Refining a minibinder for SlyA, change by change

The target was SlyA from Oscillospiraceae, a transcriptional regulator. Its site was a largely helical surface, with hydrophobic patches bordered by polar and charged side chains. The binder, 65 residues long, met it with two helices. All structures and effects on binding described here came from a model's predictions, and none was tested in the lab.

Target sequence: MVYSVGTEGQLLQLFKMVHNAMVEEFNRKVKSLELTSAQVLVLGCLDQAEENELCQKDLEEILNLSNPTITGIVKRLEAKGFIERRSWEKDARYKRICLTEKARDIKTEALSCVSEVWGRFLSCLTPEEVDTLISLLYKIQNNQQNH

Starting binder: MSKAEKLIERMRKFIQEFLNAHQFIRENADKLSPEEIQEIAKEAEEKYGWAVIFLLLKEEVQANQ

Folding the sequences together gives this model.
């Protein structure tokens, strides 16, 4: 069966609209934690890295953000007590950026925000509809990987 | 490979591991107890959850900065 050209455009637009709505809702929920999405990304990078491994330049590269932008994010996170800067024994030109214990509590809350967003967006679907949607998305994904 | 490239590649692998864990649960739901399902899902969230958040937000943050 051949779908019309409009069907491909409809699917693309709907995926984009749903994704953007989910991101917007997540941003709204993290504001209640007094964090921006950019601040959450920096905390996530530091959490996934080995302790004392990342400096500010590493964050610029990982996130593809400018020095002034990352400097602003790091200063705000430090002021809120989520990170500390320390001299790096391996290279005195750079300061290591380390998570504090307070930041570990925020990890659980940020992940809970993801759950809450999904719960809201999927609440109009039955469990069977959710399972079908996941299966269809995997079918599409597997076709791309096999080709 | 730079340190940044290694971390990004590790996050991509973690996203795949998150998907693998949930697919395992789905494929074996009739063979797993509710407690086993909860533990697998909790472990995946704790280990890989930041990589999932990273994928969700990265492009928007980069476009808005």
């Amino acid at each position: 069966m051949v779908y019309s050209v409009g069907t491909e455009g409809q699917l693309l637009q709907l995926f984009k609209m749903v994704h953007n709505a989910m991101v917007e809702e997540f941003n709204r929920k993290v504001k209640s934690l007094e964090l921006t999405s950019a601040q959450v990304l920096v905390l996530g990078c530091l959490d996934q890295a080995e302790e004392n491994e990342l400096c500010q330049k590493d964050l610029e590269e990982i996130l593809n953000l400018s020095n002034p932008t990352i400097t602003g994010i790091v200063k705000r996170l430090e002021a809120k007590g989520f990170i500390e800067r320390r001299s790096w024994e391996k290279d005195a030109r750079y300061k290591r950026i380390c998570l504090t214990e307070k930041a570990r509590d925020i990890k659980t809350e940020a992940l809970s925000c993801v759950s809450e967003v999904w719960g809201r967006f999927l609440s109009c679907l039955t469990p069977e509809e959710v399972d079908t949607l996941i299966s269809l998305l995997y079918k599409i994904q597997n076709n791309q990987q096999n080709h | 490979m730079s340190k940044a490239e290694k971390l990004i590649e590790r996050m991509r692998k973690f996203i795949q591991e998150f998907l693998n864990a949930h697919q395992f649960i789905r494929e074996n739901a009739d063979k797993l107890s509710p407690e086993e399902i909860q533990e697998i899902a909790k472990e995946a969230e704790e280990k890989y959850g930041w990589a999932v958040i990273f994928l969700l937000l990265k492009e928007e943050v980069q476009a808005n900065q």

The first design combined I53K+L56A in the binder's second helix. I53 had packed against the target's F26, A110, L111 and V114, and L56 against its V23 and F26. It ranked lower than the start, and the model could not place it with confidence. A charge in a greasy patch and a shortened leucine were both plausible causes.

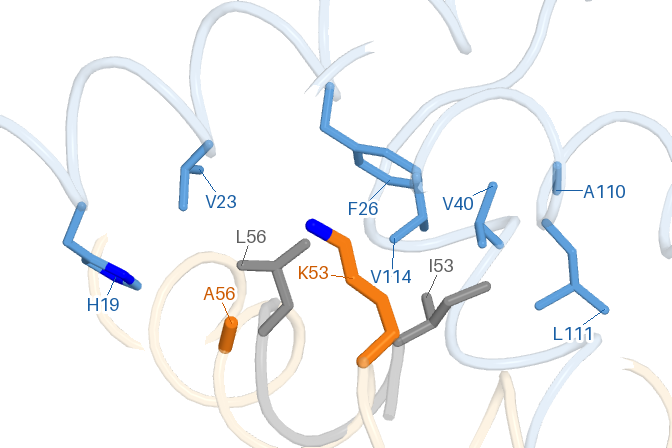
I53K+L56A near the target's V23, F26 and L111, with old side chains gray, new ones orange and target residues blue. These views use one predicted model apiece and draw its polar contacts as dashes; the text counts only contacts that most of the models share.

Next came A4L, in the first helix, where the alanine lay against the target's E61 and I62. The predicted effect was negative. No reliable binding geometry emerged, perhaps because leucine needed more room than this close approach allowed.

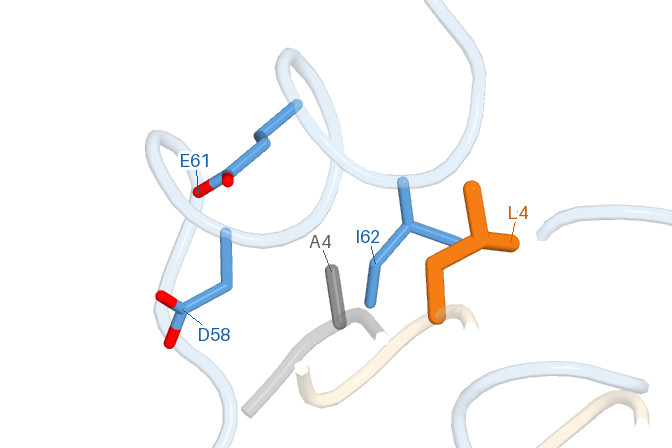
A4L beside the target's D58, E61 and I62.

E45T+E60F replaced two glutamates in the second helix. E45 had grazed the target's L111, while E60 touched its V23 and hydrogen-bonded to its N27. The rank was essentially unchanged. Threonine still grazed L111, and phenylalanine kept the V23 contact without the hydrogen bond, which suggested that bond was dispensable.

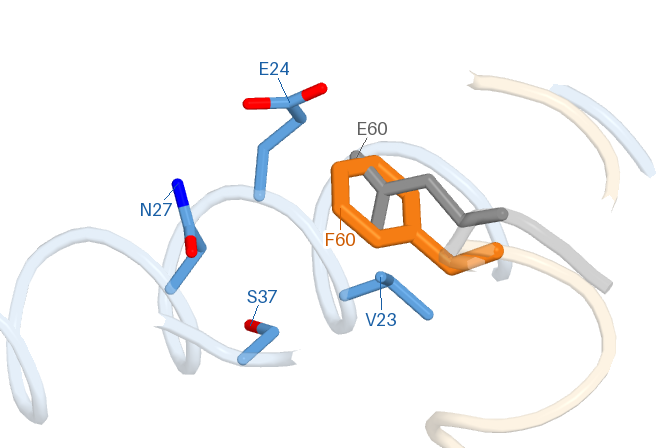
E60F with the target's V23 and N27.

K3W+A4Q altered the start of the first helix. K3 had formed a salt bridge with the target's D58 and a hydrogen bond to the backbone of its E53, and A4 sat against its E61 and I62. This design was inferior by the score. Tryptophan shifted to the target's A49 and L54, and glutamine added a hydrogen bond to E61. Losing the lysine's polar contacts or crowding position 4 may have outweighed those gains.

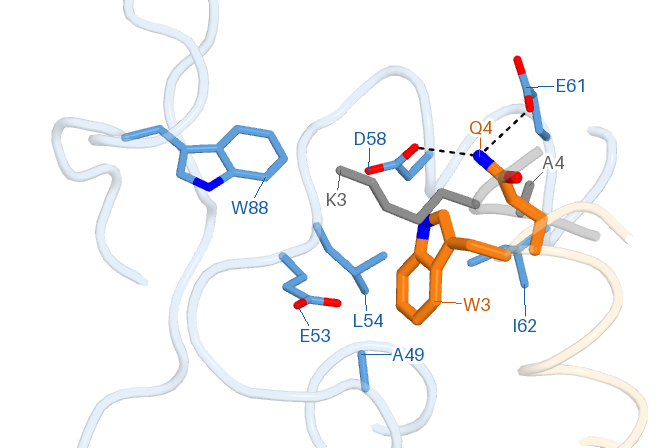
K3W+A4Q among the target's A49, L54, D58 and E61.

E60D shortened the binder glutamate that reached the target's V23 and N27. The predicted effect was neutral. Aspartate stayed against V23 and hydrogen-bonded to the target's H19 instead, apparently an even trade.

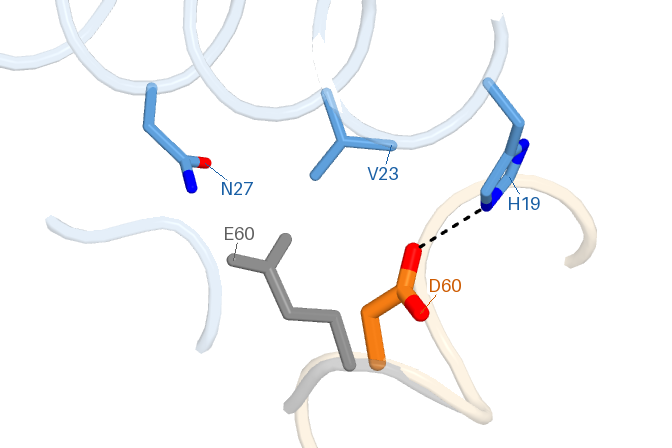
E60D with the target's H19, V23 and N27.

E46Y+V61W put two aromatics on the second helix. The backbone of E46 had hydrogen-bonded to the target's K107, and V61 rested on its S37, A38 and L41. The pair ranked lower. Tyrosine kept the bond and packed on K107, while tryptophan traded S37 for the target's L65. The binder's Q62 and Q65 lost contacts, so the large ring may have displaced the helix end, though it was not tested alone.

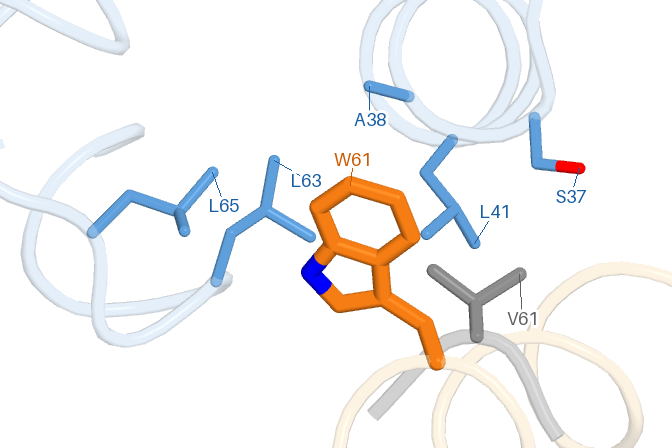
V61W near the target's S37, A38, L41 and L65.

I53D put an acid in place of the binder isoleucine lying on the target's F26, A110, L111 and V114. The predicted effect was strongly negative, and the binder's placement became uncertain. Burying a carboxylate among nonpolar side chains strips away its water with nothing in return, the likely cost here.

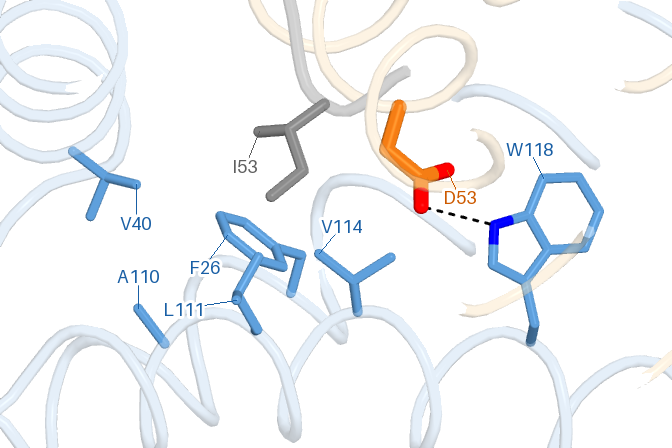
I53D facing the target's F26, A110, L111 and V114.

A4L+L56N changed one residue in each binder helix: the alanine by the target's E61 and I62, and the leucine on its V23 and F26. It was inferior by the score, with no trustworthy pose. A4L had done the same alone, so little could be concluded about the asparagine.

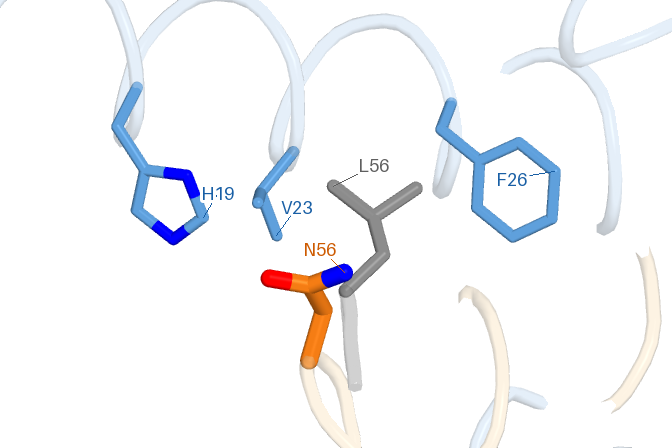
L56N beside the target's H19, V23 and F26.

In L7S+E45Q, the binder gave up a leucine touching the target's C45, Q48 and I62, and a glutamate at the edge of its L111. The design ranked about level with the start. Serine retained only I62, while glutamine packed more fully on L111. Either the leucine contributed little or the two changes offset each other.

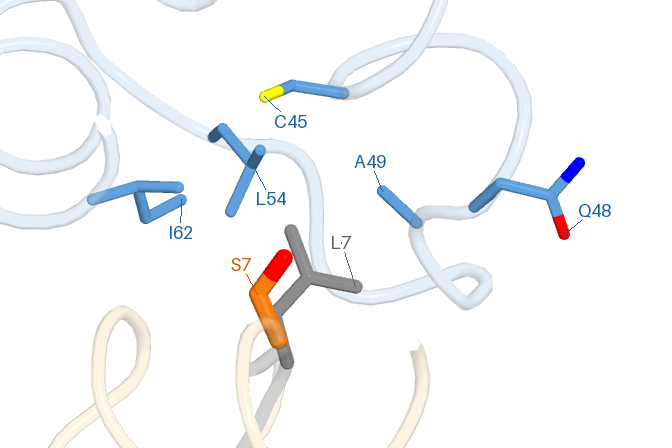
L7S with the target's C45, Q48 and I62.

V61D introduced a charge where the binder's valine met the target's S37, A38 and L41. It ranked lower. Aspartate only brushed L41, and the neighboring binder residue Q62 lost its hydrogen bond to the backbone of the target's L63. This mostly nonpolar spot probably suited a compact hydrophobic residue better.

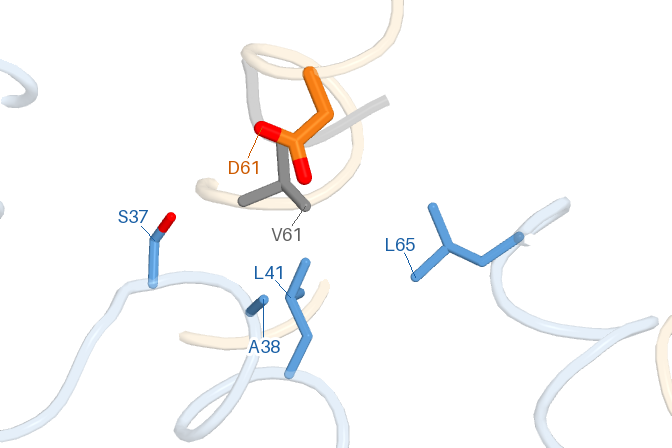
V61D near the target's S37, A38 and L41.

M11F+D30G followed, both in the first helix. M11 had packed on the target's C45 and Q48, and D30 had no lasting contact with the target. The predicted effect was positive, and this became the working design. Phenylalanine touched only Q48, which the binder's F14 no longer reached. The contacts did not explain the gain, and either change could have supplied it.

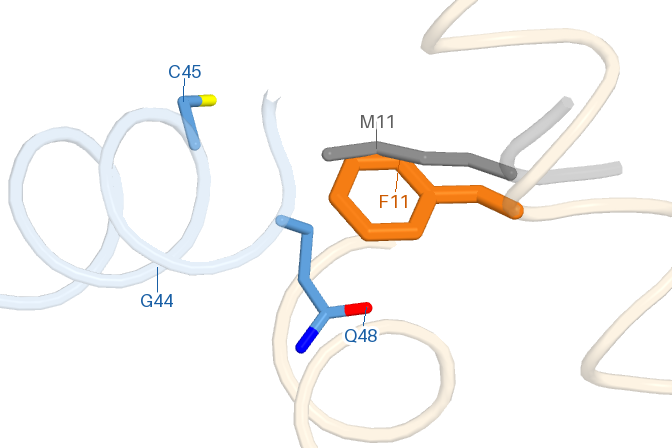
M11F beside the target's G44, C45 and Q48.

S2T+E45S, made on that new background, changed two peripheral binder residues. S2 had just reached the target's E61, and E45 its L111. The design ranked far lower. Neither replacement held a steady contact, and the binder's E46 lost its backbone hydrogen bond to the target's K107. These modest shifts did not readily account for such a drop, especially as threonine and glutamine had been tolerated at position 45.

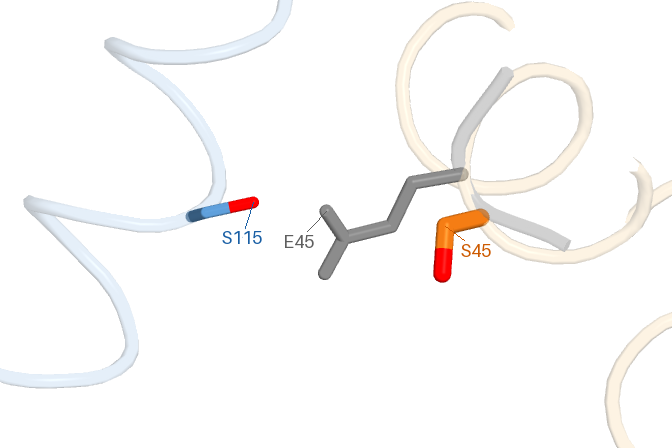
E45S near the target's S115.

V52D+I53Y changed neighbors in the second helix. V52 had no steady partner on the target, whereas I53 packed on its A110, L111 and V114. By the score this was greatly inferior, and the model found no dependable pose. Tyrosine may have been too bulky or polar for the patch, but the aspartate could also have destabilized the binder.

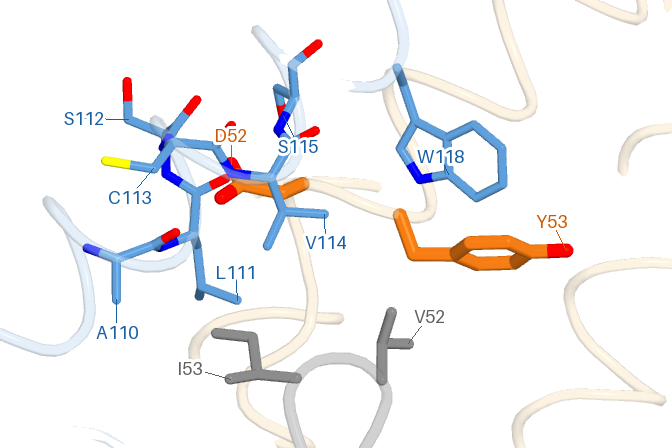
V52D+I53Y laid onto the earlier design's pose, by the target's A110, L111 and V114.

R10K exchanged one basic residue for another in the first helix, where arginine had hydrogen-bonded to the backbone of the target's Q48. It ranked higher and was carried forward. Lysine kept that bond and added one to the Q48 side chain, while the binder's F11 gained contact with the target's C45. The closer fit probably helped, even though the binder's K3 lost its salt bridge.

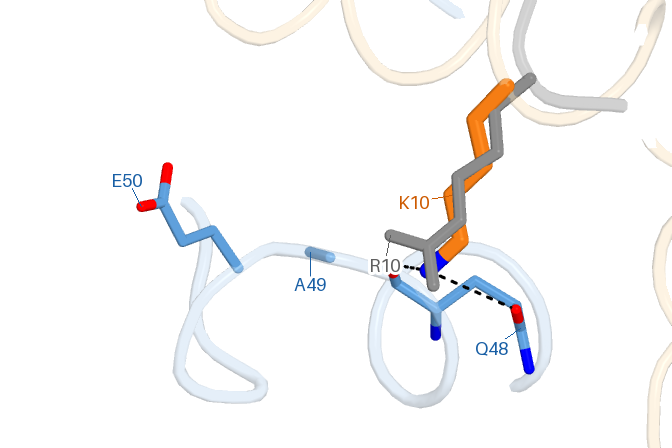
R10K with the target's Q48, A49 and E50.

E60P placed proline in the second helix, at a position then touching only the target's V23. The predicted effect was negative. Proline met the target's H19 instead, and the binder's V61 slipped off the target's S37. Since phenylalanine and aspartate had been tolerated here, proline's disruption of the helix backbone was the likely problem.

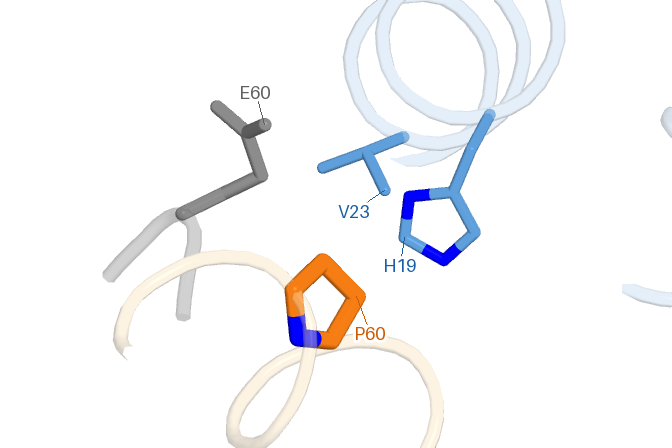
E60P by the target's H19 and V23, with the old binder laid onto the new pose.

I8K+L56F replaced the binder's I8, which lay on the target's I62, and L56, which lay on its V23 and F26. The score was about even, so the working design stayed. Lysine kept I62 and hydrogen-bonded to the backbone of the target's E61. Phenylalanine spread across the target's H19, M22, V23, F26, V114 and W118, and its backbone hydrogen-bonded to H19. Any benefit from the ring may have been canceled by a charge at position 8.

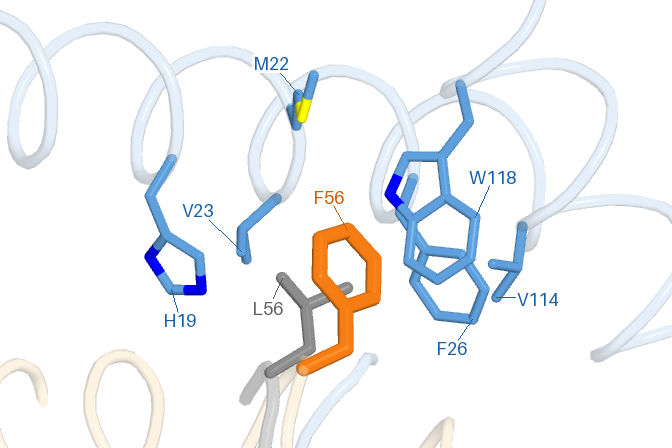
L56F among the target's H19, M22, V23, F26, V114 and W118.

L56F+E60S paired the same ring with a small polar residue one turn along the binder helix. L56 had touched the target's V23 and F26, and E60 its V23. This was superior by the score and became the working design. Phenylalanine again bonded to H19 through its backbone and covered the target's H19, M22, V23, F26 and V114, while serine kept V23. Fuller packing of this hydrophobic patch was a plausible reason, though serine's share could not be separated.

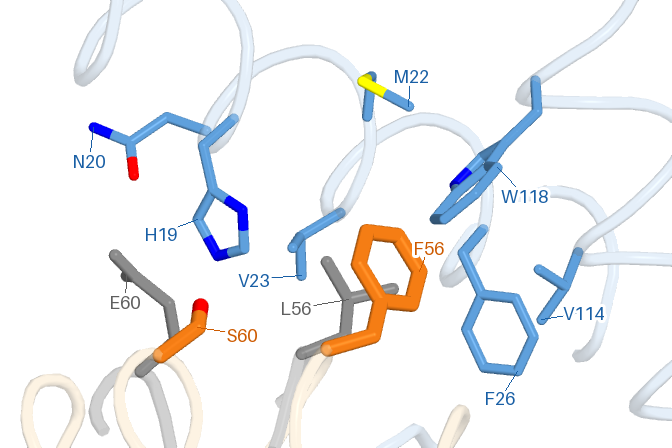
L56F+E60S with the target's H19, M22, V23, F26 and V114.

I8R+F56L replaced the binder isoleucine on the target's I62 and the phenylalanine spanning that broad patch. It ranked lower. Arginine hydrogen-bonded to the backbone of the target's E61 and I62 but lost the packing, and leucine kept the H19 bond while packing only on V23 and F26. The result fitted a preference for nonpolar coverage at both positions, without isolating either.

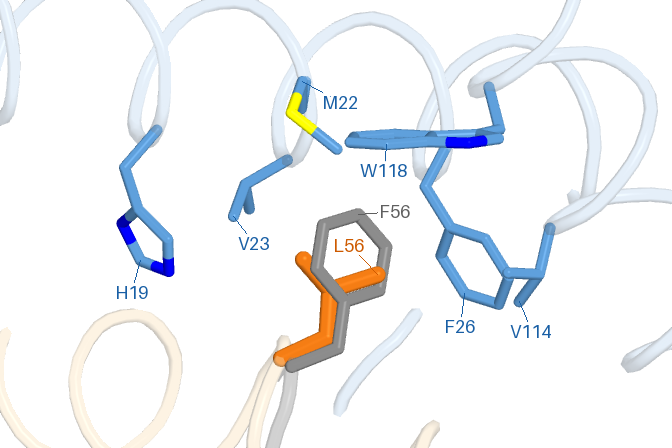
F56L facing the target's M22, V23, F26 and V114.

The best design overall therefore carried R10K+M11F+D30G+L56F+E60S. It ranked far higher than the start, and its interface was predicted with confidence.

Final binder: MSKAEKLIEKFRKFIQEFLNAHQFIRENAGKLSPEEIQEIAKEAEEKYGWAVIFLFLKESVQANQ

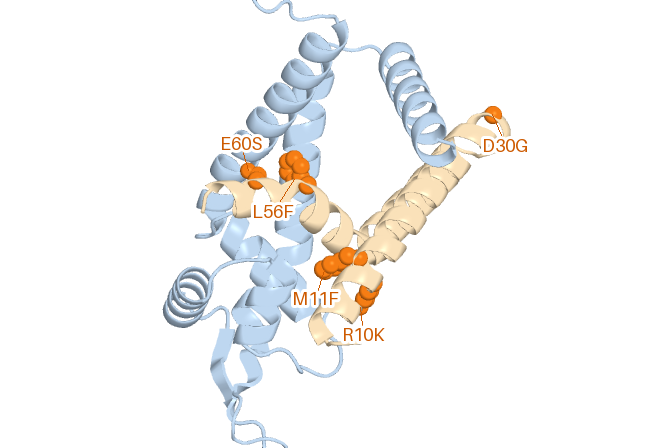
The final complex, with the target pale blue, the binder pale orange and the side chains that differ from the start as orange spheres.

The predictions favored a hydrophobic face on the binder's second helix: isoleucine at 53 against the target's A110 and L111, a compact valine at 61 against its A38 and L41, and probably phenylalanine at 56 over its M22, V23, F26 and V114. The binder's W50, F54 and L57 completed that face, and its R26 formed a salt bridge with the target's D131, but these were never varied.

On the first helix, the predictions favored a small residue at 4, lysine at 10 to hydrogen-bond with the target's Q48, and, less certainly, phenylalanine at 11 and isoleucine at 8. Binder position 60 accepted varied side chains, but not proline. The things to avoid were charge at 53 or 61, bulk at 4 and possibly at 53 and 61, and trading away nonpolar packing for extra hydrogen bonds.